A small protein that binds a helical surface has a mixed chemical problem to solve. It must cover exposed hydrocarbon with side chains of matching shape, and it must find partners for the polar groups that lose their water as the two surfaces meet. Here a 65-residue minibinder faces that problem on a response regulatory domain-containing protein from Candidatus Portnoybacteria. Every structure is computed, and each verdict on binding is a prediction drawn from the modelled interface, with nothing measured.

Target sequence: MIKILFVEDEPNHIEIYRTKLMQEGFDFVAAKTGEEAIPMIKVEKPDLILLDILLPGEKNGIDVLIKLKEDSTTKNIPIIVFTNFDEKEFREQASDLGANDFVLKSNVTPGQMVKKIREALGQKAEK

Starting binder sequence: KKVVFTFPEEVSPIFARAITNMVNEAARERIKRGDYTEEEAPDLTVNVMRQQAGDFGVGFEYEVV

In silico complex, binder last:
């Protein structure tokens, strides 16, 4: 079963995406801080990561992205930045660091997000 | 103005609150960035709920107050 890990602290978004992704046949786990996300990714070994930039604590989503792309065990996991934090600098930085997509939460429905997840997973399979 | 959503009994209160909050947030962000005006907010909010609840096959009623 394909496992999606969502790095997100907001409980309403977690509940909606858990419901939708489980309906679509995915396993789902959530990490609520950048600090929690890194060890959880190594234990859970997700097939794709949804990553919010705005996270509580010391590490924001860009910090998490940097760490994941530096580590040979996690750098090939597809990452979609999934956030309402729409600053041009961070969008460009995410792309430069190798994020597979940058998606504004306000621009998509959960069903549209599933399509983007499947697209990113298909790109990994083509490698 | 404000939109109040009502869901069928089989929809859990947790889901109803979560989707309502997410819909309201999505509408607010679209207005904040200038895609829609404040006067358009009720219609936008209803349209966003129609799209998002539709993804789950969930119907709803609404009232603009």

On the target, one helix presents Asn12, His13, Glu15, Ile16, Tyr17, Thr19, Lys20 and Gln23. Beside it lie the loop residue Asn84 and a stretch from Lys105 to Gly111, where a short loop links two helical segments. The binder meets this surface with two helices of its own. Each variant is compared with its parent, the best design up to that point.

The first variant changes binder tyrosine 36 to phenylalanine and comes out level with the parent in the prediction. This residue sits in a loop, and neither ring makes steady contact with the target. Removing the hydroxyl group therefore takes no partner away from the interface. The parent stays as it is.

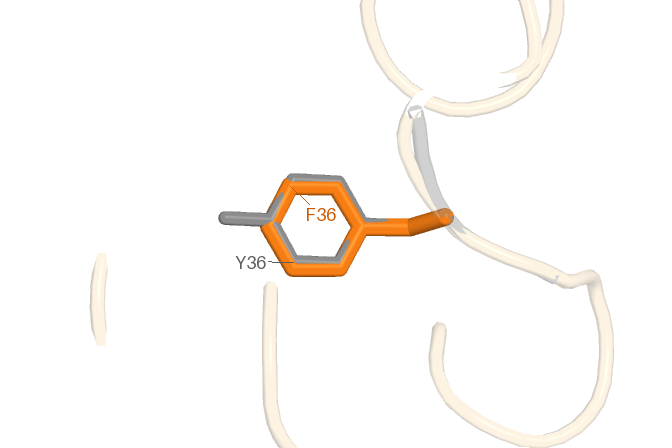
Tyrosine 36 to phenylalanine, with the old side chain in gray and the new in orange; target residues, blue in these close-ups, are too distant to be drawn here. Throughout, dashed lines are the polar contacts of just the one model drawn; the text goes by what most predictions agree on, which may be fewer bonds.

Changing phenylalanine 56 to leucine, in the binder's second helix, puts the variant far behind in the prediction. Phe56 lies against target Ile16, Thr19, Lys20, Gln23 and Pro110, bridging the helix and the neighboring stretch. With leucine, the model finds no reliable placement for the binder. Both side chains are hydrophobic, so the likely loss is one of shape: a broad, flat ring can span a surface that a smaller, branched group cannot. Phe56 is retained.

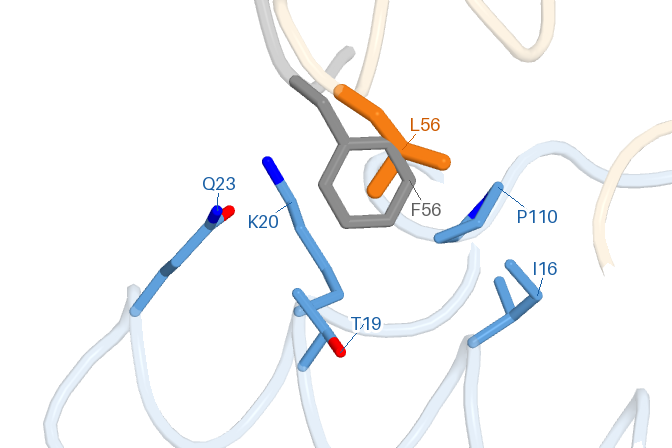
Phenylalanine 56 to leucine, with target Ile16, Thr19, Lys20, Gln23 and Pro110.

With arginine 30 to phenylalanine, the variant comes out behind in the prediction. From the first helix, Arg30 makes a hydrogen bond to the backbone of target Ser106. A phenyl ring has no donor to offer there, and the modelled complex becomes uncertain. The long polar side chain appears to be useful for reaching the target's main chain, and it stays.

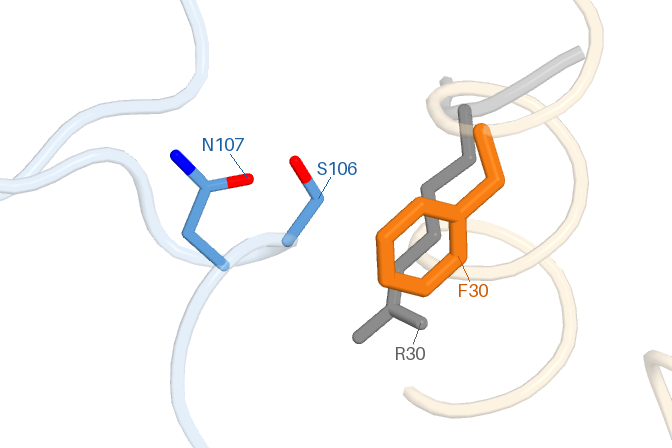
Arginine 30 to phenylalanine, beside target Ser106 and Asn107.

Glutamate 25 to leucine, also in the first helix, falls far behind in the prediction. Glu25 has mixed surroundings: it rests against target His13 and hydrogen bonds to it, but lies close to the like charge of target Glu10. Leucine removes the repulsion and the hydrogen bond together, and no dependable binding arrangement emerges. The polar interaction seems to be worth more than the nearby charge costs, and the change is dropped.

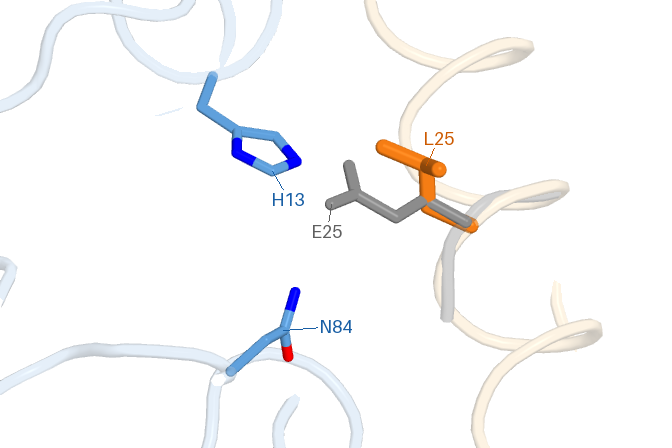
Glutamate 25 to leucine, near target His13 and Asn84.

The prediction places alanine 18 to arginine far behind the parent. Ala18, on the first helix, fits its methyl group against target Asn12, Glu15 and Ile16. Arginine might in principle pair with Glu15, but the variant cannot be positioned with confidence. Where two helices approach this closely, there is probably no room for so long a side chain. Alanine remains.

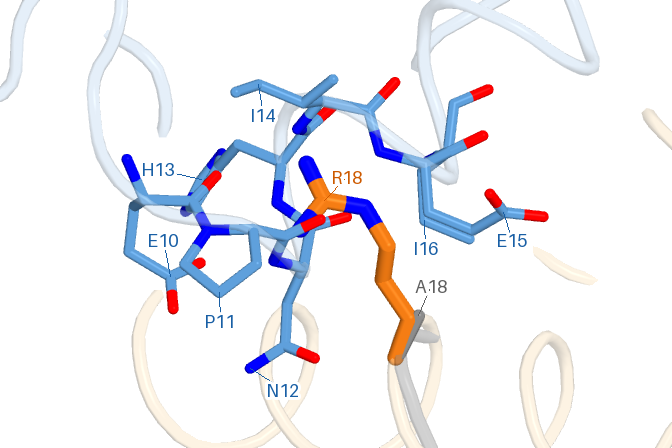
Alanine 18 to arginine, with the variant laid onto the parent's pose and target residues including Asn12, Glu15 and Ile16.

Phenylalanine 15 to arginine comes out far behind in the prediction. One turn from Ala18, Phe15 covers target Ile16 and Thr19. The arginine variant has no well-defined place on the target. A plausible reading is that a flexible, charged side chain, which prefers water, makes a poor substitute for a rigid ring on this largely nonpolar patch. It is not adopted.

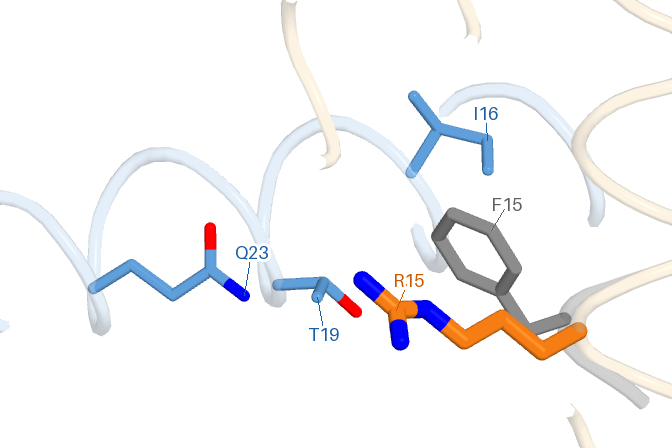
Phenylalanine 15 to arginine, laid onto the parent's pose, with target Ile16, Thr19 and Gln23.

Shortening glutamate 29 to serine leaves the variant behind in the prediction. Glu29 extends from the first helix to touch target Asn84 and Ser106, with no hydrogen bond or salt bridge evident. With serine, the binder's position is in doubt. Lost reach may be responsible, or serine's weaker preference for helices; the contacts do not decide between these. The parent keeps its glutamate.

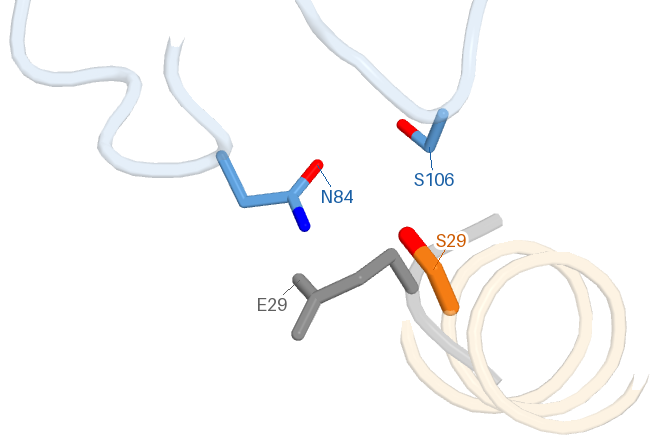
Glutamate 29 to serine, with target Asn84 and Ser106.

When phenylalanine 15 changes to isoleucine, the variant trails far behind in the prediction. Isoleucine preserves the nonpolar character of the group facing target Ile16 and Thr19, yet it too fails to give a trustworthy complex. Taken with the arginine result, this suggests that hydrophobicity alone is insufficient and that the ring's length and flat face matter. Phe15 stays.

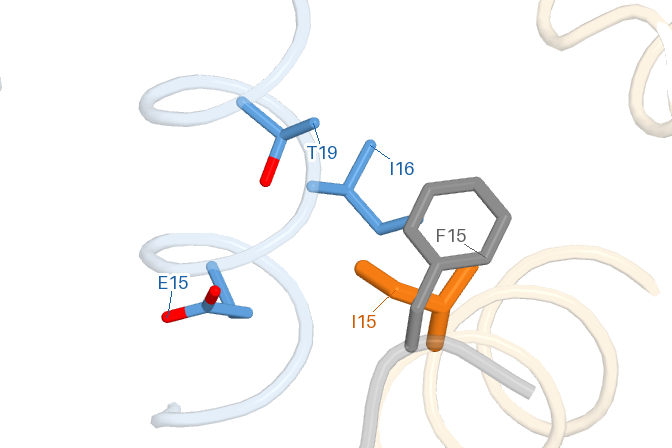
Phenylalanine 15 to isoleucine, with target Glu15, Ile16 and Thr19.

Methionine 22 to phenylalanine lands behind the parent in the prediction. Met22 sits midway along the first helix, among target His13, Ile16, Tyr17 and Pro110. The phenylalanine variant does not settle convincingly onto the site. Methionine is unbranched and can bend to follow an irregular hollow, whereas a rigid ring probably fits this one less well. The change is set aside.

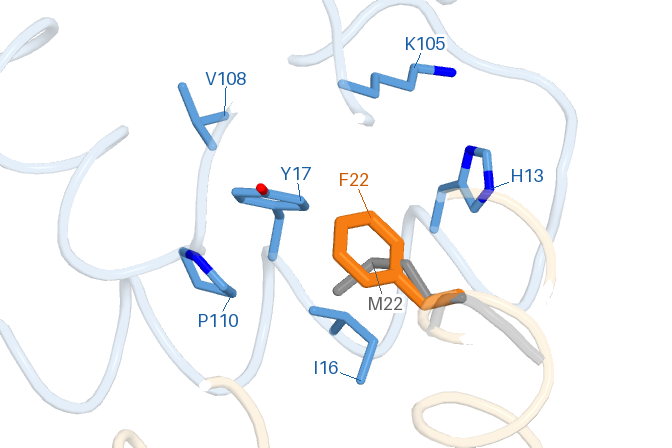
Methionine 22 to phenylalanine, among target residues including His13, Ile16, Tyr17 and Pro110.

For glutamine 52 to leucine, the prediction again puts the variant behind. Gln52, on the second helix, lies against target Thr109 and Pro110. A nonpolar group might be expected to suit proline, but with leucine the model is unsure where the binder belongs. Leucine is shorter and branches earlier, so it may reach this surface less well. Glutamine is kept.

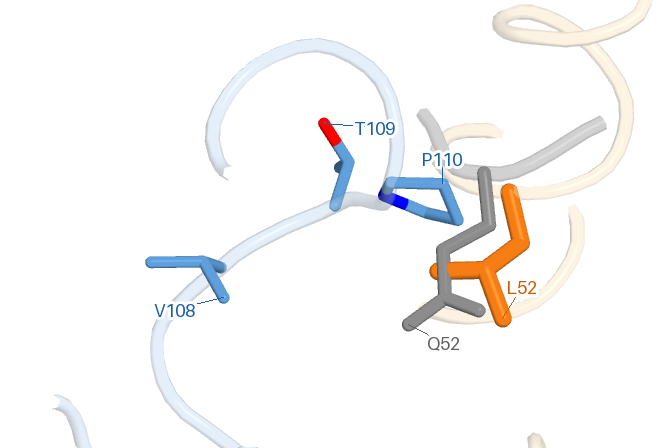
Glutamine 52 to leucine, with target Val108, Thr109 and Pro110.

Aspartate 55 to leucine comes out far behind in the prediction. The side chain of Asp55, in the second helix, hydrogen bonds to target Thr109 and to the backbone of Gly111, while its own backbone bonds to target Lys20. Gly111 lies at the start of a helix, where exposed amide groups welcome a carboxylate. Leucine is similar in outline but cannot accept these side-chain bonds, which probably explains why no credible complex forms. Asp55 remains.

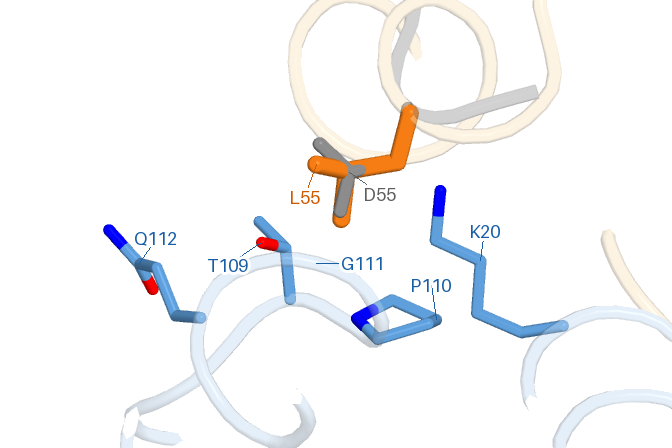
Aspartate 55 to leucine, laid onto the parent's pose, with target residues including Lys20, Thr109 and Gly111.

Alanine 26 to valine comes out ahead in the prediction. At this position in the first helix, both residues contact target Ser106. The partner is unchanged, so the gain may come from valine's additional methyl groups filling the gap more snugly. Binder Glu29 gives up its own contact with Ser106, evidently at a tolerable cost. The Val26 design becomes the parent.

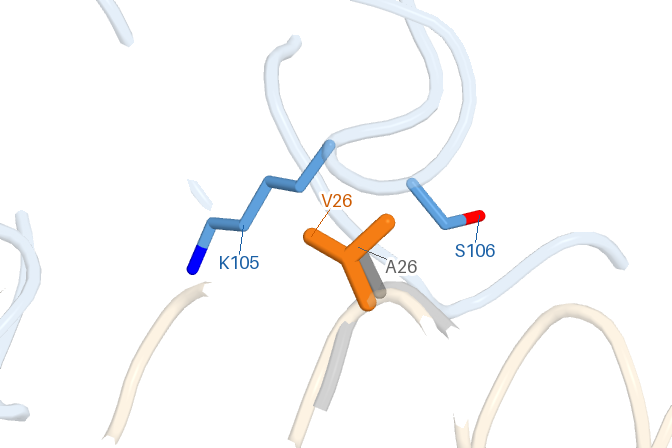
Alanine 26 to valine, beside target Lys105 and Ser106.

On this parent, aspartate 55 to phenylalanine finishes far behind in the prediction. Aspartate bonds to target Thr109, Gly111 and Lys20 as before, while the aromatic variant cannot be placed reliably. Two nonpolar replacements of different size now give the same result, which points to the missing carboxylate as the common cause. Aspartate is retained.

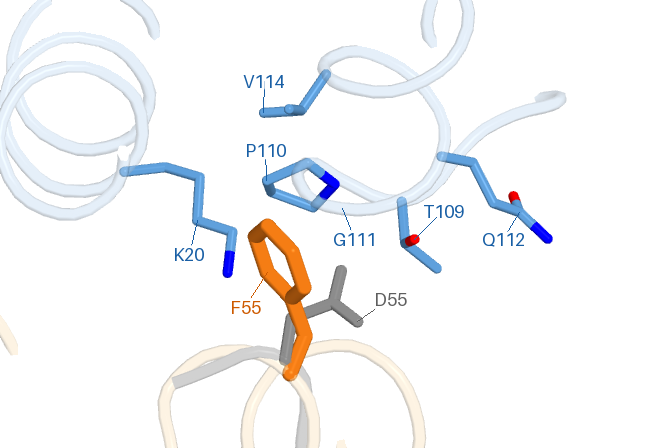
Aspartate 55 to phenylalanine, laid onto the parent's pose, with target residues including Lys20, Thr109 and Gly111.

Glutamate 25 to leucine, now alongside Val26, comes out far behind in the prediction. This time the model shows what becomes of the leucine: it makes no lasting contact with the target. The hydrogen bond to target His13 disappears, and neither relief from target Glu10 nor the return of binder Glu29 to Ser106 makes up for it. Both backgrounds thus suggest a need for a polar partner here, and Glu25 stays.

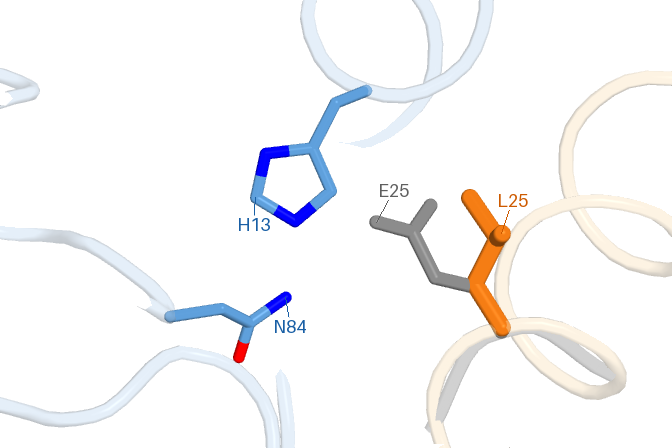
Glutamate 25 to leucine in the Val26 parent, with target His13 and Asn84.

The prediction cannot separate aspartate 43 to glutamate from the parent. This position in the second helix does not engage the target steadily with either residue. The change keeps the charge and adds only a methylene group, so little effect is expected. The parent is unchanged.

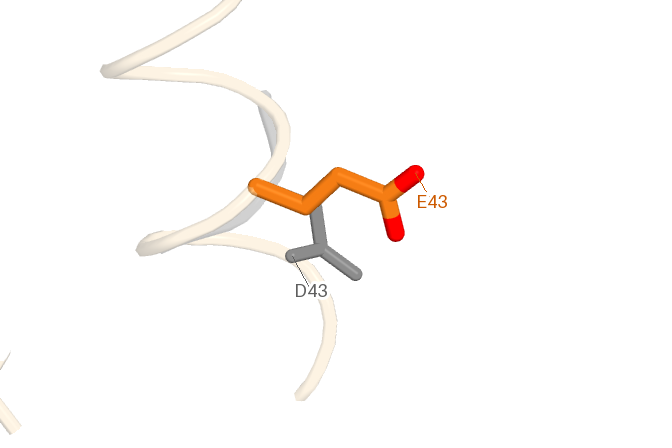
Aspartate 43 to glutamate, with no target residue near enough to be drawn.

With glutamine 52 to tryptophan, the variant moves ahead in the prediction. In the current parent, Gln52 touches only target Pro110. Tryptophan keeps that contact and extends to Thr109 and Ile16, joining the two sides of the site. Since leucine fell behind at this position, the advantage probably lies in the indole's reach and broad face, beyond simple hydrophobicity. Elsewhere, binder Met22 loses contact with Pro110, Glu29 regains Ser106, and Glu25 no longer sits close to target Glu10. Trp52 joins Val26 in the new parent.

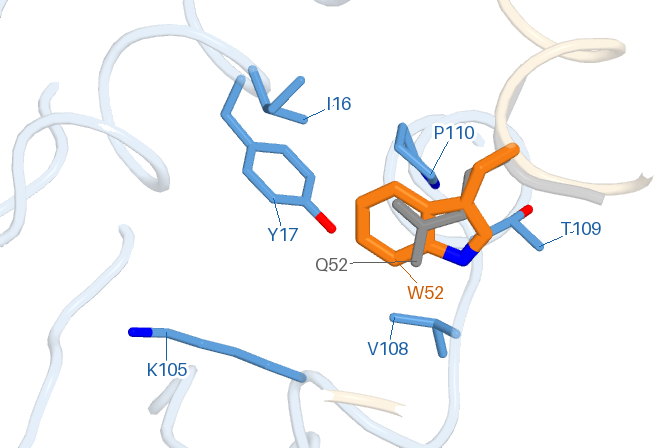
Glutamine 52 to tryptophan, with target residues including Ile16, Thr109 and Pro110.

Phenylalanine 15 to asparagine drops far behind in the prediction. The small amide makes no persistent contact, leaving target Ile16 and Thr19 without the ring's cover. Neighbors shift as well: binder Ile14 loses target Glu15, and Ala18 stops packing against Asn12 and Glu15, although its backbone gains a hydrogen bond to Asn12. Added contacts from binder Glu25 to His13 and Asp55 to Thr109 do not compensate. Charged, aliphatic and neutral polar replacements all fare poorly, which suggests that the ring helps seat this end of the helix. Phe15 is kept.

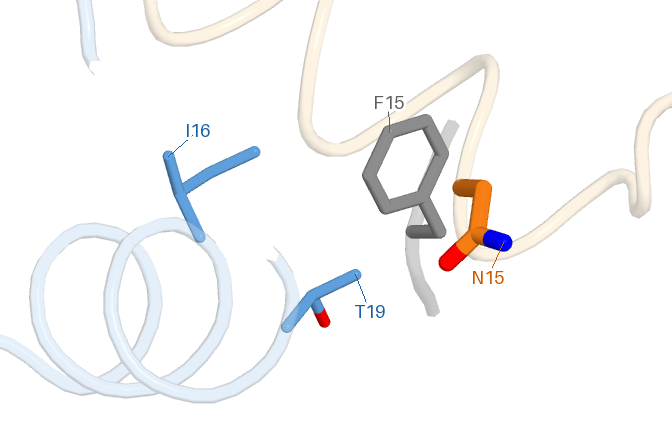
Phenylalanine 15 to asparagine, with target Ile16 and Thr19.

Isoleucine 31 to valine comes out about even in the prediction. Although this residue belongs to the first helix, neither side chain holds a contact with the target. Binder Glu29 again slips away from Ser106, a contact that comes and goes without tracking the outcome. Ile31 remains.

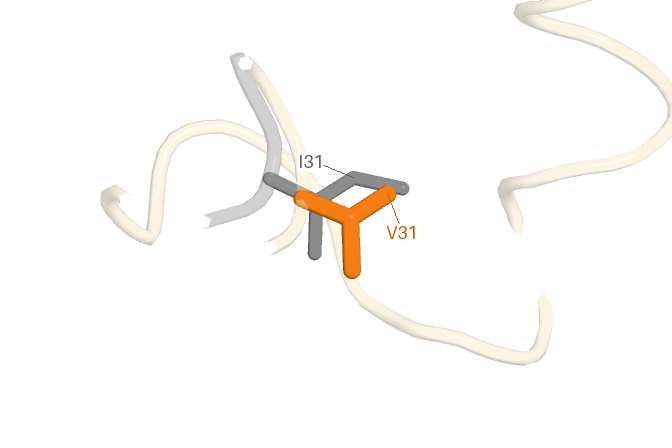
Isoleucine 31 to valine, with no target residue close enough to be drawn.

The best design overall carries two changes, alanine 26 to valine and glutamine 52 to tryptophan. It comes out far ahead of the starting binder in the prediction, and its interface is modelled with confidence.

Final binder sequence: KKVVFTFPEEVSPIFARAITNMVNEVARERIKRGDYTEEEAPDLTVNVMRQWAGDFGVGFEYEVV

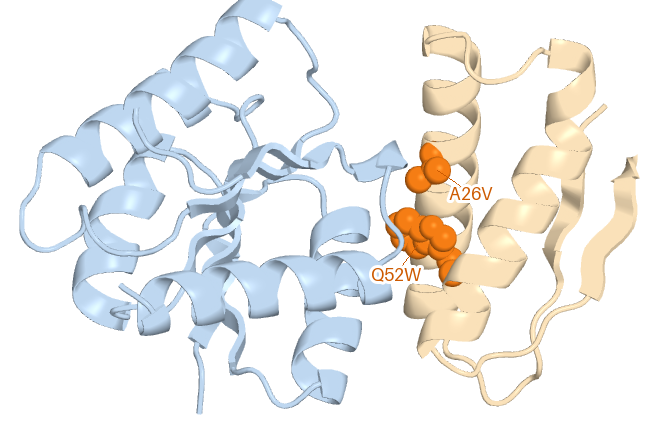
The final complex, with the target in pale blue, the binder in pale orange and the changed side chains, Val26 and Trp52, as orange spheres.

Against this target, the predictions favor a shaped nonpolar core around target Ile16, Thr19 and Pro110. Aromatic rings at binder positions 15, 52 and 56 cover it, with flexible Met22 and small Ala18 fitting the tighter spaces and Val26 resting on target Ser106. Around that core they favor specific polar partners: binder Asp55 for target Thr109 and Gly111, Glu25 for His13 and, in the final model, Asn84, and Arg30 for the Ser106 backbone. Binder Arg33 also bonds to Ser106 and Asn107, although its contribution is untested, and glutamate is preferred to serine at 29. Conservative changes at 31, 36 and 43 make little predicted difference. The changes to avoid are replacing the rings at 15 and 56 with smaller or charged groups, crowding positions 18 and 22, and trading the hydrogen bonds at 25, 30 and 55 for hydrocarbon.